# Designing an antibody Fv against an N-acetyltransferase

The target is a RimJ/RimL family protein N-acetyltransferase from Arachidicoccus, possibly one domain of it.

Target sequence: MAASIPFILVPFGQGDYADFRLLTQSDRVMEMITGSALSEAESKVHFEKVLQQNSIAPGFGNFKIINEQNQEFIGLAKLVLETADDKEVEIGFMLTESYQGKGIATEATRRLLETAGAQKTLTRVKAILDPQNKASRKILVGAGFVSEFVGEIDGLPGEVMSLLL

Starting Fv, numbered sequentially along each chain: VH: QVQLVQSGAEVKKPGSSVKVSCKASGGTLSRSYVSWVRQAPGQGLEWMGGINFIYGKTNYAQKFQGRVTITADESTSTAYMELSSLRSEDTAVYYCARKFGRLFDSIFWGQGTLVTVSS VL: DIQMTQSPSSLSASVGDRVTITCRASQSVLSILNWYQQKPGKAPKLLIYAASSLQSGVPSRFSGSGSGTDFTLTISSLQPEDFATYYCQQSLSSPYTFGQGTKVEIK

Predicted structure:
């Protein structure tokens, strides 16, 4: 039995900025992504990209993770193509602090990998992360990702991991 | 929004040194990487080196190794690039660029500093 | 050092044209490849990071593709403000080298 909270994945929509802001306003959530919380202006600009990515292909883009029992916003999970015929897709996730460490990102990853595996044009799933993000790294290793590079990317600590489909 | 403000244009003689500053305003350089990139008149972009504000680690392009020194003062949010033994071919606009984050924020550039080396 | 070679070095195109610029790395840079736009007298502006990720605020007519050694920047419908020089840069392995640039001129 997964000890996880039951949740659903729902695409981000125009009205979901307040939920997105719960992630981007938190230093703790953003620490391993940007180093610190985003300003309101930065967050709004990035939210527009979140919405744009949902228009590329059905089943791909950025998803709200919603607690099915109480409808609380848990976080963001992504399975992003930049064009409909890309051969690689990027996976990622960000959870609010209170929902971390509960197996939610592990199960969300499993579901998104099923979607990626069903897409015949895709050959790889990739993730780019801070190698000190041990929680995310453990989830990806457990899902079968292998490290392609660890070092400095753009002069900052970075790791590229991938999974062949 | 973070802006990078560079020191003003300089005219230098061959054999001398120049030190260009790059100061963040509206934010900090903490956990950033600051690159230095130059562009000679009519030429492309040339990466010179950079400094990581996490560890203070520097990287230099081999062409400039021994002539360039990149330093940082985190308390004033300022990076510096010093180029010594100047030659006429060092005449260029010198840019700093700041990289921050992986998913959202990316690269901001300073306005550029013209350094002219002439006798 | 990883050498970055752009093609073509310059091109002329009309408003509305589809423009393609290529960048080849001398060894794999995975997907860690940036595209910049530079207008005369201005600092470069990031368009694409991680080979295909569109920077926030950049028009959707710009797109990037590729991985490994071969990369492409595409402008789907060229606009008058797209007159500029475009550079690729790998940022996987220091020194973080640039391509030599591609000048796009509007007919």
């Amino acid at each position: 039995m997964a000890a996880s909270i039951p949740f659903i994945l729902v695409p981000f929509g125009q009205g979901d900025y307040a939920d997105f802001r719960l992630l981007t306003q938190s230093d703790r959530v953003m620490e391993m992504i940007t180093g610190s919380a985003l300003s309101e202006a930065e967050s709004k600009v990035h939210f527009e990209k979140v919405l744009q990515q949902n228009s590329i292909a059905p089943g791909f883009g950025n998803f709200k993770i919603i607690n099915e029992q109480n409808q609380e916003f848990i976080g963001l999970a992504k399975l992003v193509l930049e064009t409909a015929d890309d051969k690689e897709v990027e996976i990622g996730f960000m959870l609010t602090e209170s929902y971390q460490g509960k197996g939610i990102a592990t199960e969300a990853t499993r579901r998104l990998l099923e979607t990626a595996g069903a897409q015949k044009t895709l050959t790889r799933v990739k993730a780019i992360l801070d190698p000190q993000n041990k929680a995310s790294r453990k989830i990806l290793v457990g899902a079968g990702f292998v490290s392609e590079f660890v070092g400095e990317i753009d002069g900052l600590p970075g790791e590229v991991m991938s999974l062949l489909l | 929004q973070v802006q990078l403000v560079q020191s003003g244009a300089e005219v230098k003689k061959p054999g001398s040194s120049v030190k260009v500053s790059c100061k963040a305003s509206g934010g900090t350089l903490s956990r950033s990487y600051v690159s230095w990139v130059r562009q000679a008149p009519g030429q492309g972009l040339e990466w010179m080196g950079g400094i990581n504000f996490i560890y203070g680690k520097t990287n230099y392009a081999q062409k400039f190794q021994g002539r360039v020194t990149i330093t940082a003062d985190e308390s004033t949010s300022t990076a510096y690039m010093e180029l010594s033994s100047l030659r006429s071919e060092d005449t260029a606009v010198y840019y700093c660029a700041r990289k921050f984050g992986r998913l959202f924020d990316s690269i901001f550039w300073g306005q550029g500093t013209l350094v002219t080396v002439s006798s | 050092d990883i050498q970055m070679t752009q093609s073509p070095s310059s091109l002329s195109a009309s408003v509305g044209d589809r423009v393609t610029i290529t960048c080849r790395a001398s060894q794999s840079v995975l997907s860690i490849l940036n595209w910049y736009q530079q207008k005369p007298g201005k600092a470069p502006k990031l368009l694409i990071y991680a080979a295909s990720s569109l920077q926030s605020g950049v028009p959707s007519r710009f797109s990037g593709s590729g991985s490994g050694t071969d990369f492409t920047l595409t402008i789907s419908s060229l606009q008058p403000e797209d007159f500029a020089t475009y550079y690729c840069q790998q940022s996987l392995s220091s020194p973080y080298t640039f391509g030599q640039g591609t000048k796009v001129e509007i007919k």

All structures and all effects on binding described here come from computation, not from experiment.

## Round 1: heavy-chain F100Y/F104M and light-chain L30K

With heavy-chain F100Y/F104M and light-chain L30K, the modelled interface deteriorates, and the starting design remains the incumbent. In that design, CDR-H3 Phe104 lies against the target's Phe20, Met30, Ile33, His46 and Met94, a largely nonpolar patch suited to a ring. Heavy-chain Phe100 meets target Thr34, and light-chain Leu30 meets target Phe149. The variant cannot be placed reliably, so no single replacement can be blamed.

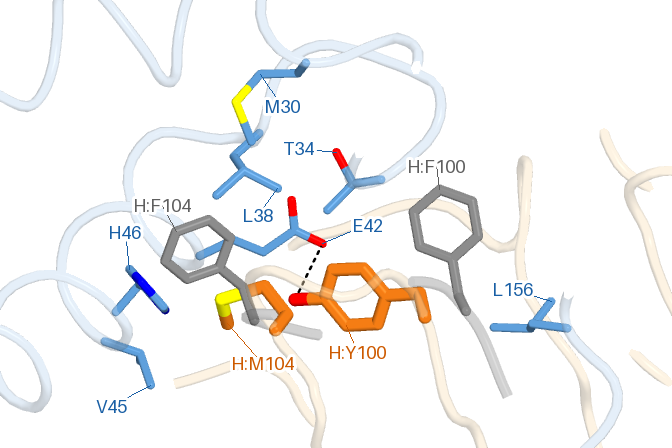
Heavy-chain F104M/F100Y near target Met30, Thr34 and His46, with old side chains gray, new ones orange and target residues blue. Dashes in these pictures mark polar contacts in a single prediction; the text follows the consensus of the predictions, so the two can differ.

## Round 2: heavy-chain T28S

Heavy-chain T28S scores level with the incumbent and is not kept. Neither threonine nor serine makes lasting target contact from this CDR-H1 position, so the missing methyl group probably matters little. Light-chain hydrogen bonds to target Asp154 and Lys49 disappear without a clear cost.

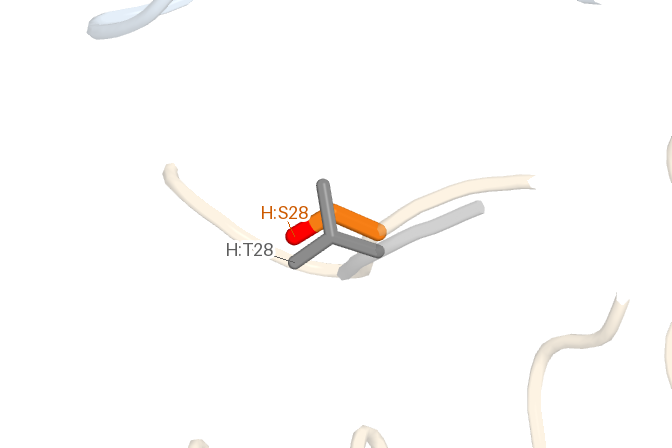
Heavy-chain T28S, with the old binder laid onto the new pose and no target residue near enough to draw.

## Round 3: heavy-chain L103F

The modelled interface improves with heavy-chain L103F, which becomes the incumbent. Leucine at this CDR-H3 position reaches only target Ile33. Phenylalanine keeps that contact and extends to Leu76, Lys78, Gly92, Phe93 and Met94 on the target's strands. The broad ring probably fills space that leucine leaves open, outweighing the loss of light-chain hydrogen bonds to target Asp154 and Lys49.

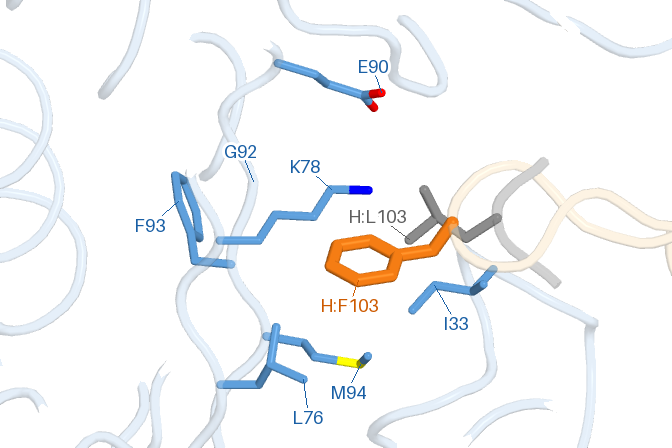
Heavy-chain L103F among target Ile33, Leu76, Lys78, Gly92, Phe93 and Met94.

## Round 4: heavy-chain T28S/F100H/F104M

Heavy-chain T28S/F100H/F104M leaves the modelled interface about even, and the incumbent stands. Ser28 stays clear of the target, while His100 keeps target Thr34 but gives up Leu38. Met104 retains only His46 of the patch beneath Phe104, and neighboring Phe103 loses some strand contacts. Light-chain Tyr49 regains its hydrogen bond to target Lys49, but the contacts do not readily explain why thinner packing costs so little.

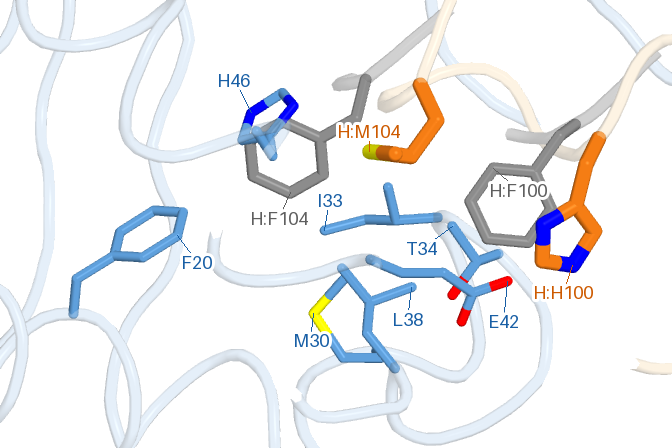
Heavy-chain F104M/F100H near target Phe20, Met30, Thr34, Leu38 and His46.

## Round 5: heavy-chain R102H

Heavy-chain R102H scores on a par with the incumbent and is set aside. In CDR-H3, Arg102 hydrogen-bonds to the backbone of target Leu156 and Pro157. Histidine keeps the Pro157 bond and rests its ring against target Ile128 and Ile153. This looks like an even exchange of polar reach for packing.

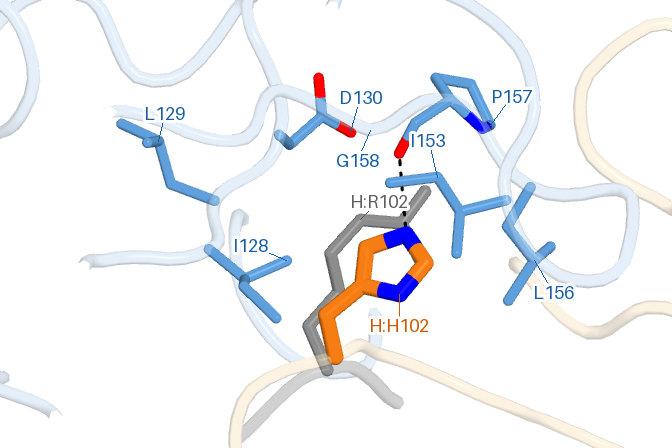
Heavy-chain R102H beside target Ile128, Ile153, Leu156 and Pro157.

## Round 6: heavy-chain S30G/Y33L and light-chain L30V

Heavy-chain S30G/Y33L with light-chain L30V scores far below the incumbent and is dropped. No dependable pose emerges. Heavy-chain Tyr33, in CDR-H1, normally covers the target's Asp154, Gly155 and Leu156, whereas heavy-chain Ser30 only grazes Thr34 and light-chain Leu30 touches Val160. Losing the tyrosine's flat face is a plausible cause, although all three side chains shrink together.

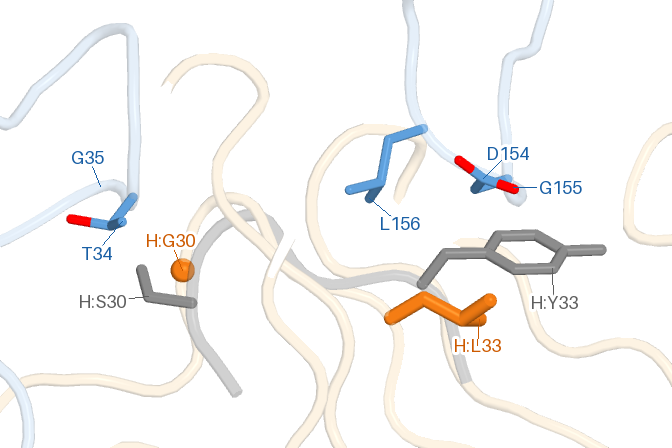
Heavy-chain Y33L/S30G near target Thr34, Gly35, Asp154, Gly155 and Leu156.

## Round 7: heavy-chain F100W/R102N/S106Q

Under heavy-chain F100W/R102N/S106Q the modelled interface deteriorates, so the incumbent holds. Trp100 adds target Glu42 to its Thr34 and Leu38 contacts, and Gln106 settles against target His46. Asn102 keeps the bond to Pro157 and touches Ile128, but loses the bond to Leu156. Elsewhere, heavy-chain Lys57 and Phe103 stop packing against target Glu152 and Phe93, respectively. Added contacts evidently do not guarantee stronger predicted binding.

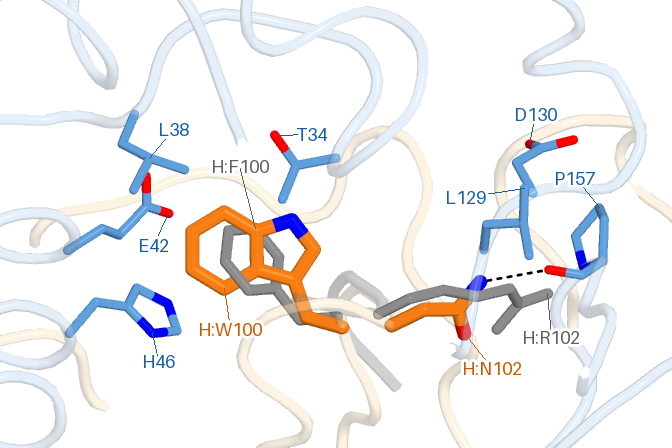
Heavy-chain R102N/F100W near target Thr34, Leu38, Glu42 and Pro157.

## Round 8: heavy-chain Y55F and light-chain S31Q/Y96N

The combination of heavy-chain Y55F and light-chain S31Q/Y96N scores below the incumbent and is discarded. Phe55 sits more closely against target Pro157, while Gln31 loses a marginal contact with target Lys126. The larger change is in CDR-L3, where Tyr96 lies against target Asp154 and Gly155 and hydrogen-bonds to the Gly155 backbone. Asparagine does neither, probably because it is too short, making it the likeliest contributor.

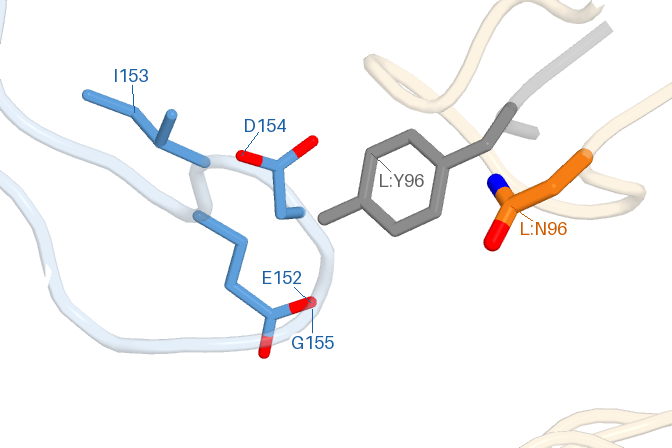
Light-chain Y96N beside target Glu152, Ile153, Asp154 and Gly155.

## Round 9: light-chain I32G/Y49L/S56K

Light-chain I32G/Y49L/S56K makes the modelled interface deteriorate sharply and is not retained. In the incumbent, CDR-L1 Ile32 packs against target Ile153, framework Tyr49 brushes target Lys49, and CDR-L2 Ser56 skims target Val45 and Lys49. Glycine removes a nonpolar side chain, and the new lysine may bring positive charge near the target's own. With no trustworthy pose, both explanations remain conjecture.

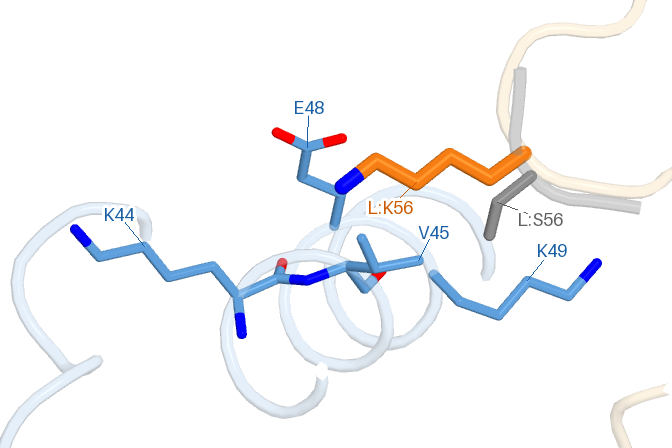
Light-chain S56K near target Lys44, Val45, Glu48 and Lys49, with the variant laid onto the earlier design's pose.

## Round 10: heavy-chain I107F and light-chain L30R/S91T

Heavy-chain I107F with light-chain L30R/S91T scores above the incumbent and takes its place. At CDR-H3 position 107, isoleucine has no stable target contact, but phenylalanine reaches Asp154. In CDR-L1, Arg30 exchanges leucine's Val160 contact for a salt bridge to target Glu148 and packing on Phe149, which suits a long chain with a charged tip. CDR-L3 Thr91 preserves serine's hydrogen bonds and packing with Asp154.

Light-chain Asn34 also regains its bond to Asp154, while heavy-chain Lys99 loses its salt bridge there. The gain belongs to the three replacements together.

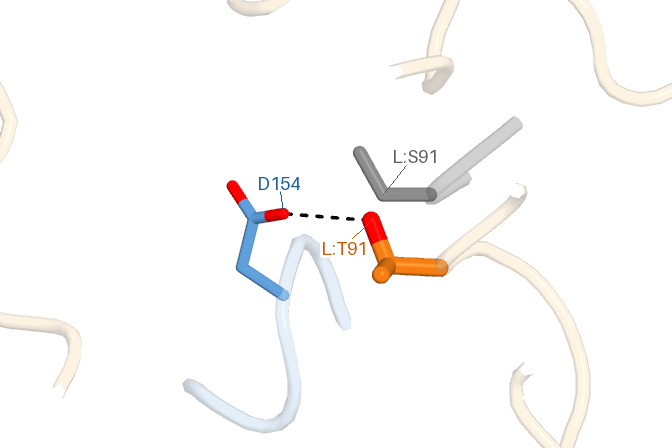
Light-chain S91T beside target Asp154.

## Round 11: heavy-chain T28S/N52S/R102H

The modelled interface deteriorates with heavy-chain T28S/N52S/R102H, leaving the incumbent in place. Ser28 gains a backbone hydrogen bond to target Glu42. His102 packs against target Ile128, Ile153 and Leu156, but of arginine's hydrogen bonds it keeps only that to Pro157. In CDR-H2, the shorter Ser52 loses asparagine's bond to the target Gly155 backbone. T28S and R102H were each neutral alone, so suspicion falls on N52S, though the background has since changed.

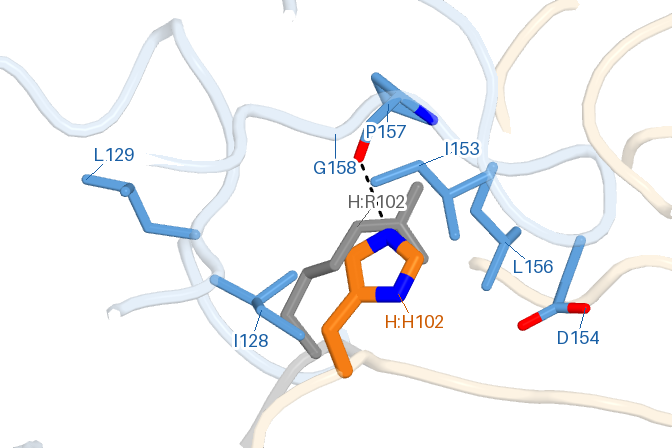
Heavy-chain R102H near target Ile128, Ile153, Leu156 and Pro157.

## Round 12: light-chain Y96W

Light-chain Y96W scores below the incumbent, and tyrosine stays. Tyr96 now hydrogen-bonds to target Glu152 while lying against Gly155. Tryptophan packs against Asp154 and Gly155 but loses the hydrogen bond. Together with the asparagine variant, this suggests that the site favors a ring with a well-placed hydroxyl over bulk or polarity alone.

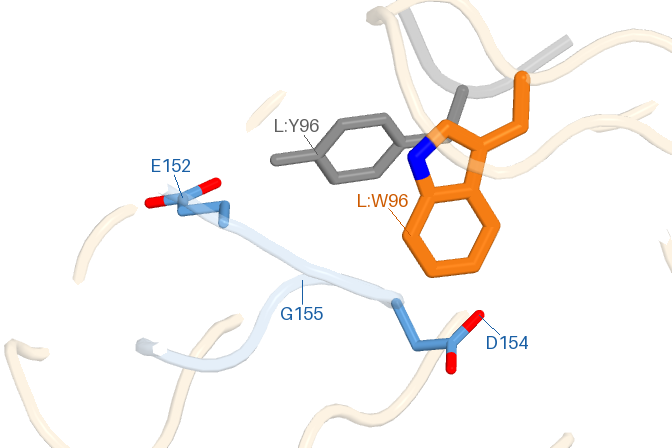
Light-chain Y96W beside target Glu152, Asp154 and Gly155.

## Round 13: heavy-chain F100L/R102H/D105P

With heavy-chain F100L/R102H/D105P the modelled interface improves, and all three replacements carry forward. Leu100 keeps the contact with target Thr34. His102 again trades several hydrogen bonds for packing on target Ile128 and Ile153, retaining the Pro157 bond. Pro105, like aspartate, only grazes target His46. Heavy-chain Lys99 recovers its salt bridge to Asp154, and light-chain Ile32 gains target Phe149. Proline may help shape CDR-H3, but its contribution is not isolated.

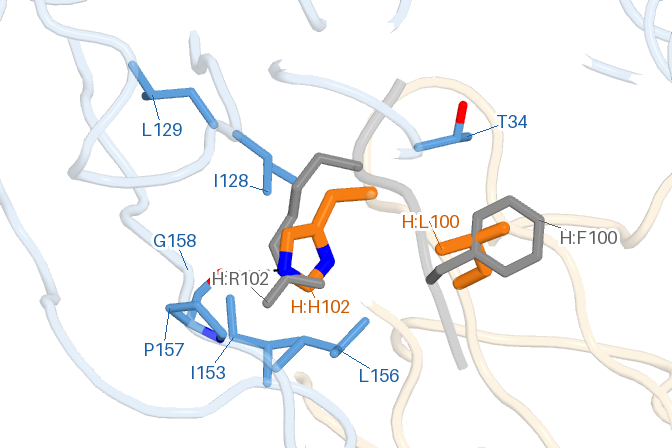
Heavy-chain R102H/F100L near target Thr34, Ile128, Ile153 and Pro157.

## Round 14: heavy-chain P105L

Heavy-chain P105L scores far below the incumbent and is rejected. Both residues only brush target His46, so direct contact does not explain the drop. Elsewhere, heavy-chain Phe107 loses target Asp154, light-chain Ile32 loses Phe149, and light-chain Ser56 loses Val45. Since earlier designs accommodate aspartate here, leucine's bulk may be disturbing the loop, in addition to any loss of proline's rigidity.

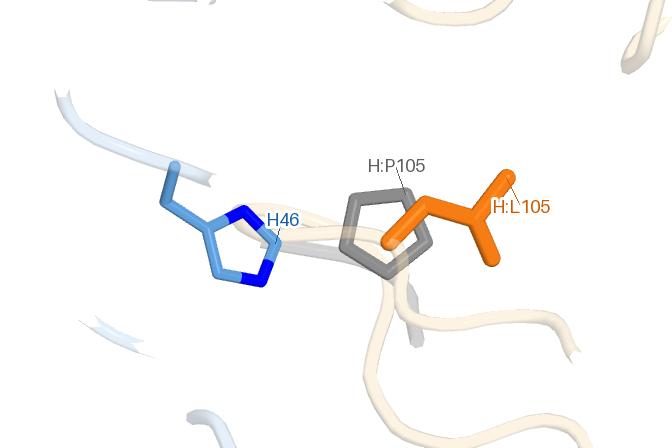
Heavy-chain P105L beside target His46.

## What this target wants from a binder

The best design is that of round 13, carrying heavy-chain F100L/R102H/L103F/D105P/I107F and light-chain L30R/S91T. It scores far above the start, and its interface is predicted with confidence.

Final Fv: VH: QVQLVQSGAEVKKPGSSVKVSCKASGGTLSRSYVSWVRQAPGQGLEWMGGINFIYGKTNYAQKFQGRVTITADESTSTAYMELSSLRSEDTAVYYCARKLGHFFPSFFWGQGTLVTVSS VL: DIQMTQSPSSLSASVGDRVTITCRASQSVRSILNWYQQKPGKAPKLLIYAASSLQSGVPSRFSGSGSGTDFTLTISSLQPEDFATYYCQQTLSSPYTFGQGTKVEIK

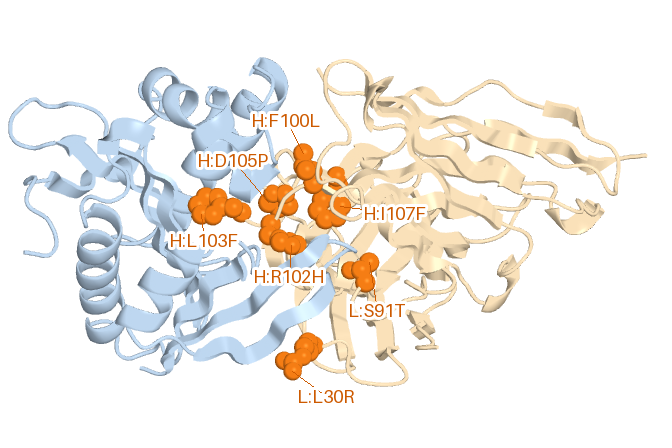
The whole final complex, with the target pale blue, the binder pale orange and side chains that differ from the start as orange spheres.

The predictions favor an aromatic ring at heavy-chain 103, against target Leu76, Lys78 and Gly92 to Met94. This is the only gain traced to a single replacement. Heavy-chain Phe104 covers the adjoining Phe20, His46 and Met94, although one variant tolerates methionine. Heavy-chain 102 accepts arginine or histidine, each donating a hydrogen bond to the target Pro157 backbone, and leucine suffices at heavy-chain 100 against Thr34.

The other center is the target's Glu152 to Pro157 turn, where the models favor rings combined with hydrogen-bond donors. Asp154 receives a salt bridge from heavy-chain Lys99, hydrogen bonds from light-chain Asn34 and Thr91, and packing from heavy-chain Tyr33 and Phe107. Heavy-chain Asn52 bonds to the Gly155 backbone, and light-chain Tyr96 to Glu152. Nearby, light-chain Arg30 and Ile32 cover target Phe149, though the arginine's Glu148 salt bridge does not persist.

The predictions argue most directly against leucine at heavy-chain 105, where proline is preferred, and tryptophan at light-chain 96. With less certainty, because those replacements come in groups, they also discourage shrinking heavy-chain Tyr33 and Asn52 or light-chain Ile32 and Tyr96.